The surface our binder covers belongs to a YkuD domain-containing protein from Sphingomonadales. It combines aromatic and aliphatic side chains, exposed backbone, and a polar region with several arginines.

Here is the target: MRDMVNWVSTSHDNHALPFVVIDKVNAVVLAFDGSGNLRGRAPALLGMARGDTSVLGIGQRKLATITPAERTTPAGRFQASLGRDFEQDILWIDYDAALSLHRVIKGRRVDDRAGRLASATPSDNRISYGCVNVPPGFYDDVVKPLFTGTVGIVYILPETKPLRSVFAVPGETK

And here is our starting point, a helical minibinder of 77 residues: SLRREFDDFIDDIREALRNGEISDDTLEMIVVRLLRFFRRGMTEEMREAFFGAYRESRDAAEAMRRFVDVHRQFRRR

Predicted structure:
């Protein structure tokens, strides 16, 4: 995490845009302004499956065909922007893949999303089709203000392969 | 076409209902995909009807059934 943030700042990879770093191993999201100042930290819900890639064409797949093993949150660098149709209620990470960051939906009795988000155990945070769910307060007070009126960068860190296999960071391995 | 793609998407919801693929995670992905259609050219009236159906539903099964019903209502117009 810290080496990734240092690399973004020194390389200017974010091009002065706001950015988010998602640590899938620990199920944590960090959000930064364009100058690299930390604006917030939160736990996150992630895709059900451990993995760093999405199946090609996943955003066009029939829902009934998407297996649990295919429900990953992919690693990579994504240009992200707020959705307009729900008054900016969703941050698009990869529009074609139907991958977004959004607020935790208030839990229905079946899967207790709020309880999972509060868990100290990161494996409890793996329930979605791949989208990243964050606490509503973090979204409203941090993510939405940072991305309002601009695009930004979302960095999703790998969990099955080294950091340098995805990003051009010096000497870092996970 | 957009219309045909949307009809196919609603058929996916019908299929999920028939097969018992009903969960908050399925509903979440349905909503995310619905937002892509809103961006591509749905009317404000359609958007409000689907969004209202989502907000008023107590569980995933109800939301999914209401989405199918809303689509049918707009096809009748």
């Amino acid at each position: 995490m810290r080496d990734m943030v240092n690399w973004v700042s020194t390389s200017h990879d974010n091009h002065a845009l706001p950015f988010v770093v998602i640590d899938k191993v620990n199920a944590v999201v960090l959000a930064f302004d364009g100058s690299g100042n930390l604006r917030g930290r939160a736990p996150a819900l992630l895709g059900m499956a451990r993995g760093d890639t999405s199946v090609l064409g996943i955003g066009q797949r029939k829902l009934a065909t998407i297996t649990p093993a295919e429900r990953t949150t992919p690693a990579g660098r994504f240009q992200a922007s707020l959705g307009r149709d729900f008054e900016q209620d969703i941050l698009w990470i990869d529009y074609d893949a139907a991958l977004s960051l959004h607020r935790v939906i208030k839990g229905r009795r079946v899967d207790d999303r709020a309880g999972r988000l509060a868990s100290a155990t990161p494996s409890d945070n793996r329930i979605s089709y791949g989208c990243v769910n964050v606490p509503p307060g973090f979204y409203d007070d941090v993510v939405k203000p940072l991305f309002t009126g601009t695009v930004g960068i979302v960095y999703i860190l790998p969990e099955t392969k080294p950091l340098r296999s995805v990003f051009a960071v010096p000497g870092e391995t996970k | 076409s957009l219309r045909r793609e949307f009809d196919d998407f609603i058929d996916d919801i019908r299929e999920a209902l028939r097969n018992g693929e009903i969960s908050d995670d399925t509903l979440e992905m349905i909503v995310v995909r619905l937002l892509r259609f809103f961006r591509r050219g749905m009317t404000e009236e359609m958007r409000e009807a689907f969004f209202g159906a989502y907000r008023e539903s107590r569980d995933a099964a109800e939301a999914m059934r209401r989405f199918v019903d809303v689509h049918r209502q707009f096809r009748r117009r």

Every structure and outcome we will see is a computational prediction, untested by experiment. Each design is compared with the best so far, which we call the parent.

## Design 1: Met29

Phenylalanine in place of Met29 is predicted to impair binding. Like methionine, the ring lies against target Leu63 and Tyr129, and it also reaches Ile66. But binder Arg33 loses its packing against target Leu63, so the rigid ring may crowd its neighbour.

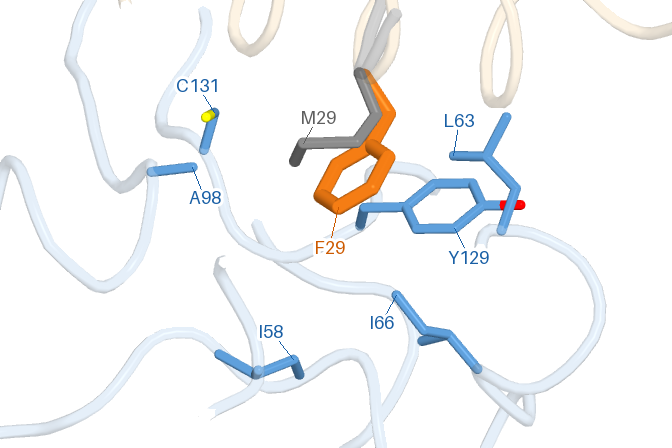
Phenylalanine (orange) in place of Met29 (gray), with target residues including Leu63, Ile66 and Tyr129 in blue. Here and below, any dashes link polar atoms that lie close in one sampled model; a bond that most other predictions lack is treated as absent in the text.

## Design 2: Asn19 and Ser57

Arginine in place of Asn19, with alanine in place of Ser57, gives a predicted gain. Position 19, previously without a stable contact, now brushes target Ala64. Position 57 goes from grazing target Arg108 to hydrogen bonding with it through the binder's backbone. We cannot separate the two mutations, and both enter the parent.

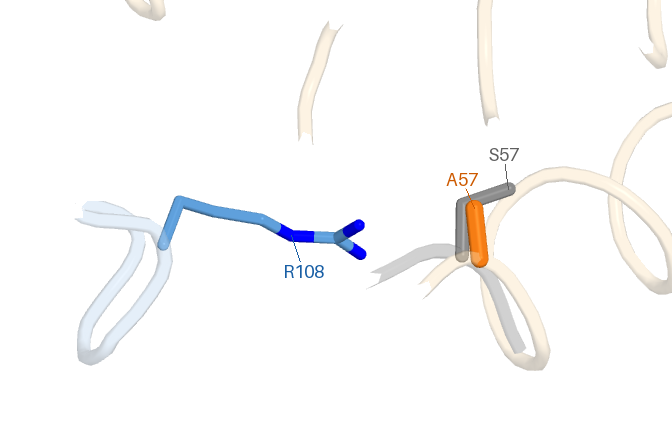
Alanine in place of Ser57, with target Arg108.

## Design 3: Asp25

With serine in place of Asp25, the modelled interaction gets stronger. Aspartate forms a salt bridge with target Arg113, but sits near the target's negative Asp111. Serine hydrogen bonds to target Arg113 and the Ile127 backbone, and stays against Tyr129. It probably relieves repulsion while preserving polar contacts, and we carry it forward.

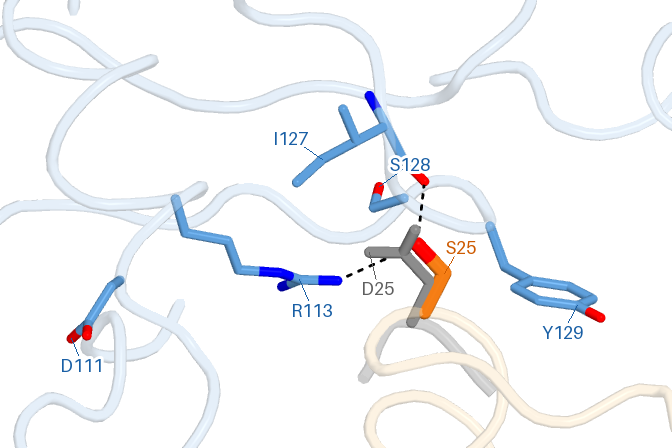
Serine in place of Asp25, with target Asp111, Arg113, Ile127 and Tyr129.

## Design 4: Arg33

Alanine in place of Arg33 is predicted to bind far worse, and no reliable complex emerges. Arginine hydrogen bonds to the target backbone at Ile58 and Arg61 and rests on Leu63. A methyl group cannot supply those bonds, which likely explains the loss.

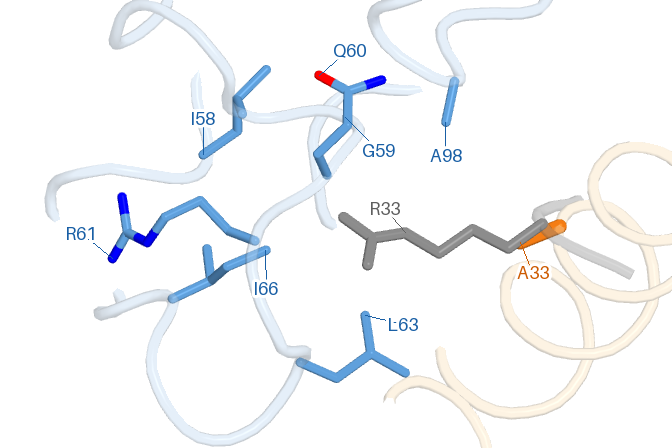
Alanine in place of Arg33, laid onto the parent's pose, with target Ile58, Arg61 and Leu63.

## Design 5: Arg36 and Tyr54

Aspartate in place of Arg36, plus alanine in place of Tyr54, brings a large predicted loss and leaves the binder's placement uncertain. In the parent, Arg36 hydrogen bonds to the target backbone at Gly59, Tyr95 and Asp96. Binder Tyr54 touches target Ile105 and makes a backbone hydrogen bond to Arg108. Either mutation could be responsible, or both.

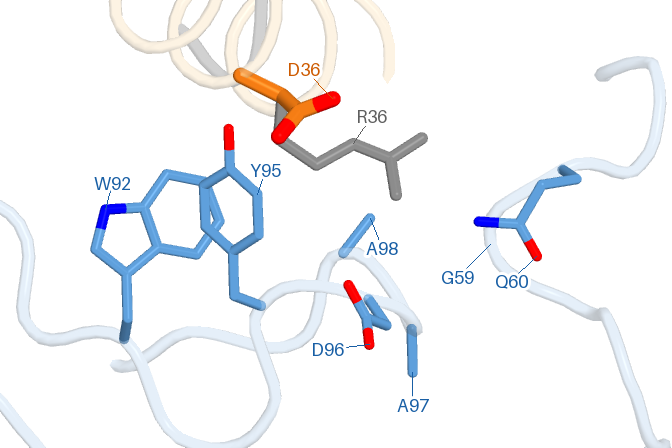
Aspartate in place of Arg36, laid onto the parent's pose, with target Gly59, Tyr95 and Asp96.

## Design 6: Arg39

Histidine in place of Arg39 badly underperforms in silico, with no dependable docking. Arginine lies against target Tyr95, despite the like charge of target Arg84 nearby. Perhaps histidine lacks the reach to reproduce that packing.

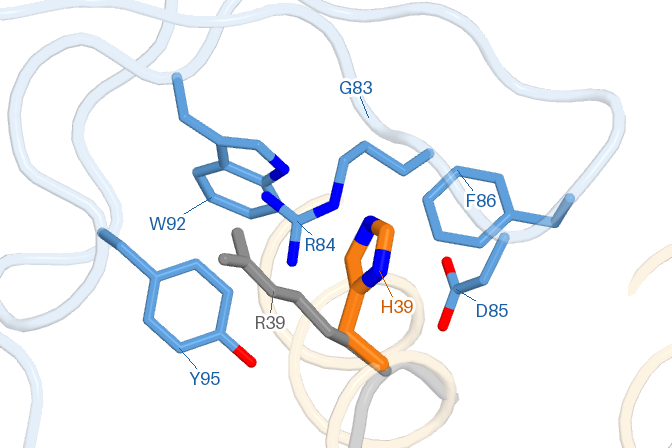
Histidine in place of Arg39, overlaid on the parent's pose, with target Arg84 and Tyr95.

## Design 7: Tyr54

Serine in place of Tyr54 is predicted to impair binding severely, and the binder has no settled position. Serine could in principle keep the backbone bond to target Arg108, so the likelier cause is losing the ring that covers target Ile105.

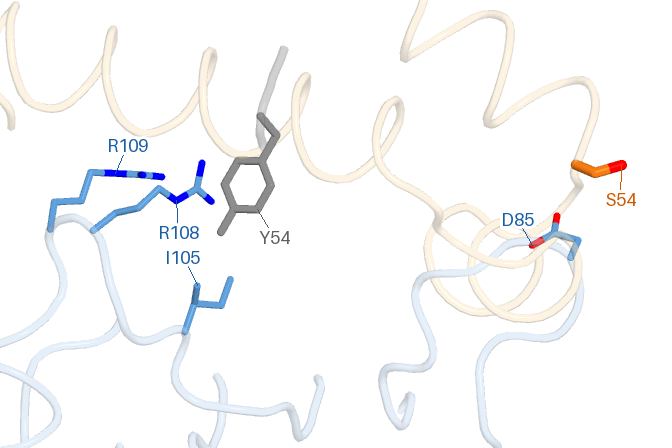
Serine in place of Tyr54, overlaid on the parent's pose, with target Ile105 and Arg108.

## Design 8: Asp12 and Arg36

With glutamate in place of both Asp12 and Arg36, the modelled interaction gets much weaker and its geometry becomes unclear. Asp12 only leans on target Lys62, whereas Arg36 donates hydrogen bonds to target backbone carbonyls, which a carboxylate cannot do. That makes position 36 the suspect, though this pair does not isolate it.

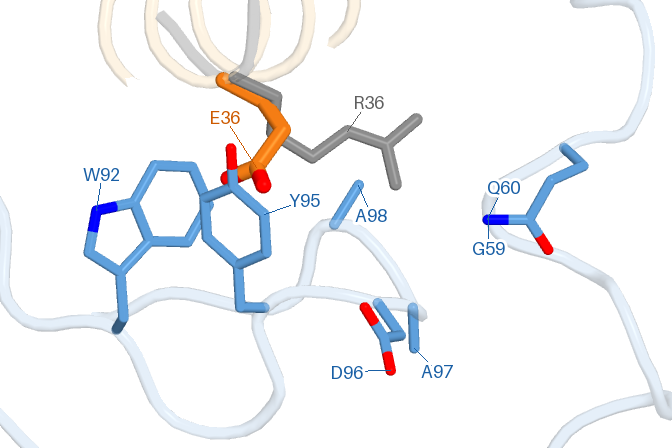
Glutamate in place of Arg36, shown in the parent's pose, with target Gly59, Tyr95 and Asp96.

## Design 9: Glu21

Alanine in place of Glu21 leaves predicted binding essentially unchanged. Neither residue holds a contact with the target from this loop. Elsewhere, binder Arg47 gains a salt bridge to target Asp85, while binder Leu35 and Phe51 leave target Phe86. The parent stays.

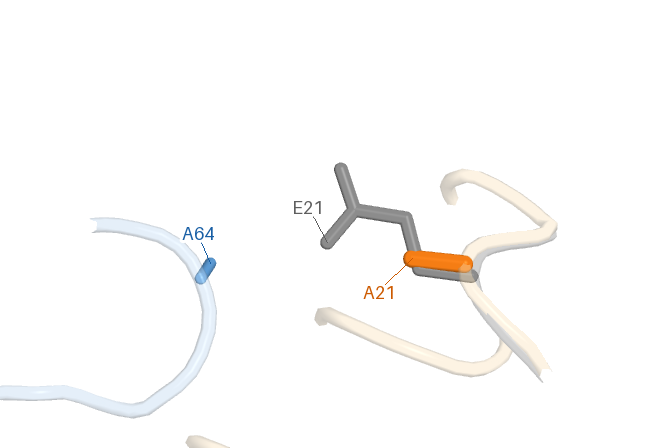
Alanine in place of Glu21, with target Ala64.

## Design 10: Arg39

Asparagine in place of Arg39 produces a steep predicted loss, without a trustworthy pose. As with histidine, removing the charge near target Arg84 brings no net benefit. Both results suggest that the packing on target Tyr95 needs a long side chain.

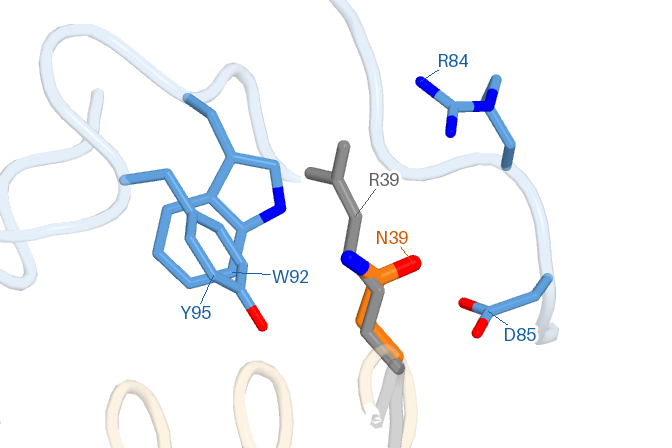
Asparagine in place of Arg39, shown in the parent's pose, with target Arg84 and Tyr95.

## Design 11: Arg36

Alanine in place of Arg36 is predicted to bind much worse. It still touches target Tyr95 and bonds to it through its own backbone. Gone are arginine's hydrogen bonds to the target backbone and its packing on target Trp92 and Ala98. So the side chain itself appears to matter, even when no negative charge is introduced.

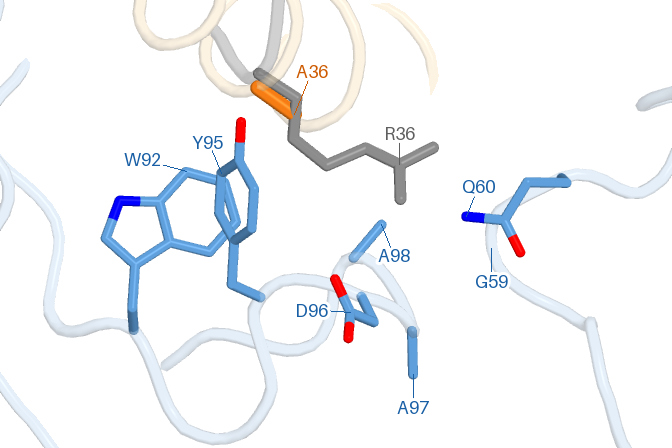
Alanine in place of Arg36, with target Trp92, Tyr95 and Ala98.

## Design 12: Phe38

Tyrosine in place of Phe38 sharply underperforms in silico. Phenylalanine sits against target Phe86, but tyrosine finds no lasting partner. The binder shifts, and its Leu35 loses target Phe86 and Trp92. The added hydroxyl may be hard to accommodate in this nonpolar contact.

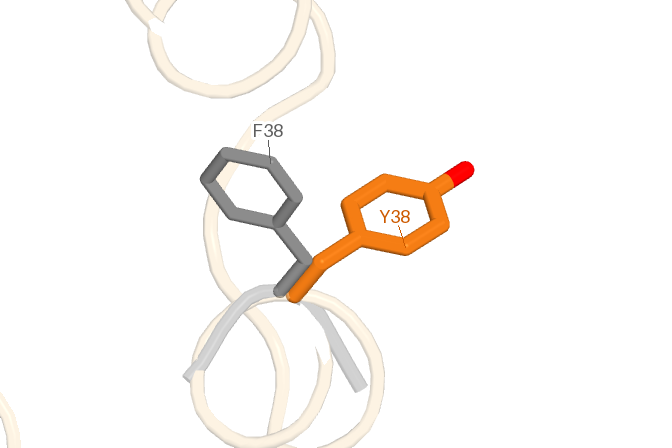
Tyrosine in place of Phe38, with the parent laid onto the new pose and no target residue close enough to draw.

## Design 13: Ala57

Glutamine in place of Ala57 gives a large predicted loss, and the complex cannot be placed with confidence. In this comparison, alanine only skims target Arg108. Space may be tight, since serine and alanine both fit, but such a light contact explains little.

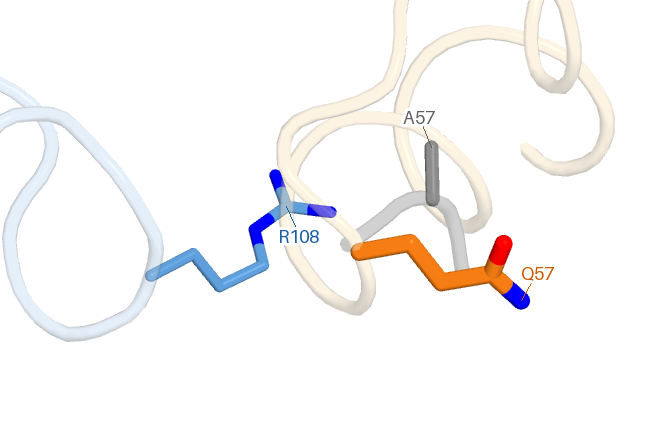
Glutamine in place of Ala57, laid onto the parent's pose, with target Arg108.

## Design 14: Asp12

With tyrosine in place of Asp12, the modelled interaction gets weaker. The ring trades target Lys62 for Leu63 and Ala64. Meanwhile, binder Ile30 loses target Leu63 and binder Leu35 loses target Phe86, so the new packing may cost more than it offers.

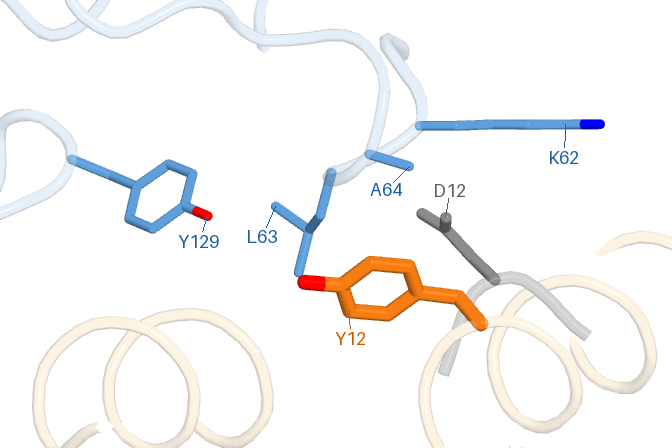
Tyrosine in place of Asp12, with target Lys62, Leu63 and Ala64.

## Design 15: Glu28 and Arg40

Methionine in place of Glu28, together with valine in place of Arg40, is predicted to impair binding greatly, leaving no convincing pose. Glu28 hydrogen bonds to target His102 and Asn133 and forms a salt bridge with Arg113, while Arg40 hardly reaches target Tyr95. Losing the glutamate's network is the likelier cause, but neither mutation is tested alone.

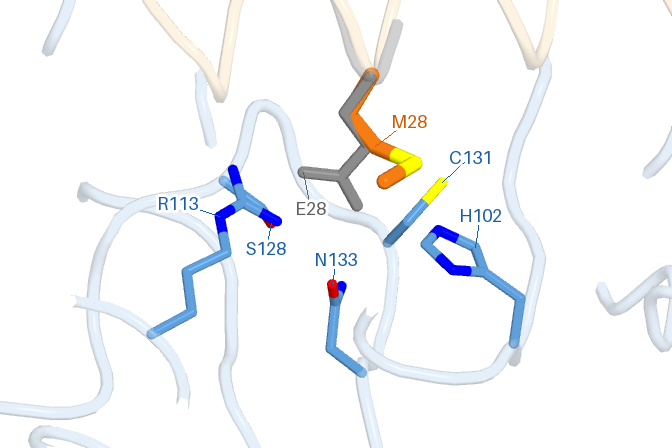
Methionine in place of Glu28, laid onto the parent's pose, with target His102, Arg113 and Asn133.

## Design 16: Ala16

Leucine in place of Ala16 outperforms the parent in silico. Alanine makes no consistent contact, whereas leucine reaches target Leu63 and Ala64. Binder Asp12 and Arg19 also gain hydrogen bonds to the backbone of target Ala64, although binder Ile30 loses target Leu63. The added nonpolar bulk seems to seat the first helix better, and this becomes the parent.

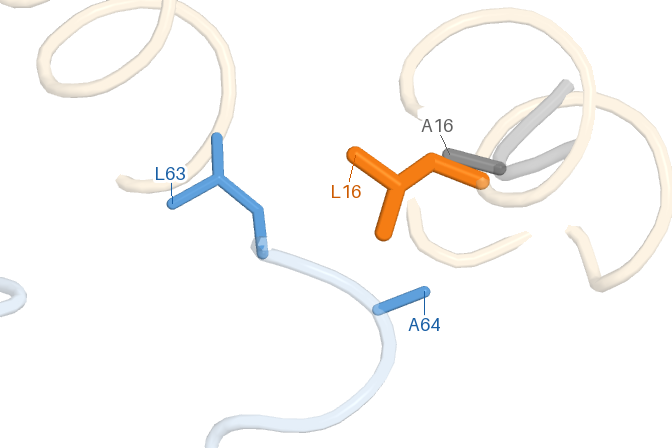
Leucine in place of Ala16, with target Leu63 and Ala64.

## Design 17: Arg33

Lysine in place of Arg33 is predicted to bind far worse. The hydrogen bonds to target Ile58 and Arg61 disappear, the binder moves, and its Tyr54 lets go of target Arg108. Taken with the alanine result, this suggests that arginine's branched hydrogen-bonding head matters beyond its charge.

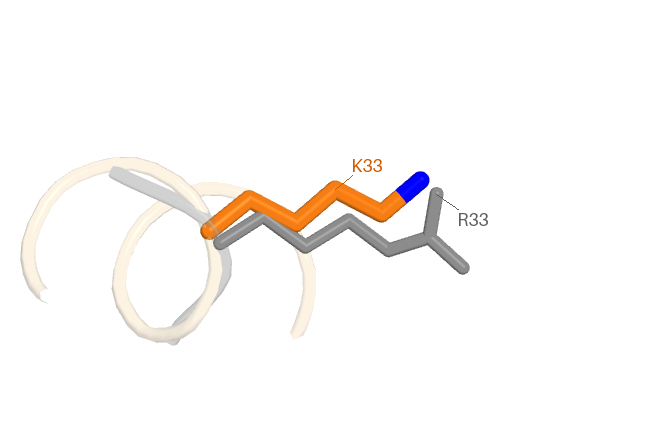
Lysine in place of Arg33, with the parent laid onto the new pose and no target residue close enough to draw.

## What the predictions favor

Our best is design 16, carrying Leu16, Arg19, Ser25 and Ala57, and it is predicted to bind far better than the start.

Here is its sequence: SLRREFDDFIDDIRELLRRGEISDSTLEMIVVRLLRFFRRGMTEEMREAFFGAYREARDAAEAMRRFVDVHRQFRRR

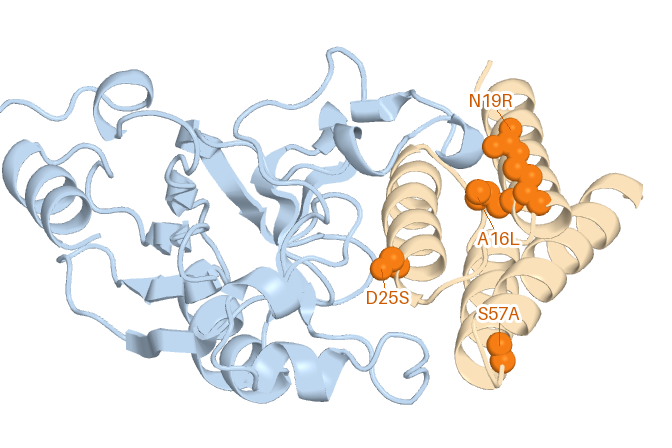
The final complex, with the target pale blue, the binder pale orange and the mutated side chains as orange spheres.

So what does this target want? The predictions favor an interface carried by the binder's second helix. Arg33 and Arg36 bond to exposed target backbone, Arg39 lies along target Tyr95, and Met29 and Phe38 supply nonpolar packing. Neutral Ser25 suits the mixed charges of target Asp111 and Arg113, and Glu28 probably anchors the adjoining polar network. Around that core, they favor leucine at 16, an aromatic ring at 54 and a small residue at 57.

They argue against replacing those three arginines, even with lysine at 33, and against a negative charge at 25, phenylalanine at 29, or tyrosine at 12 or 38.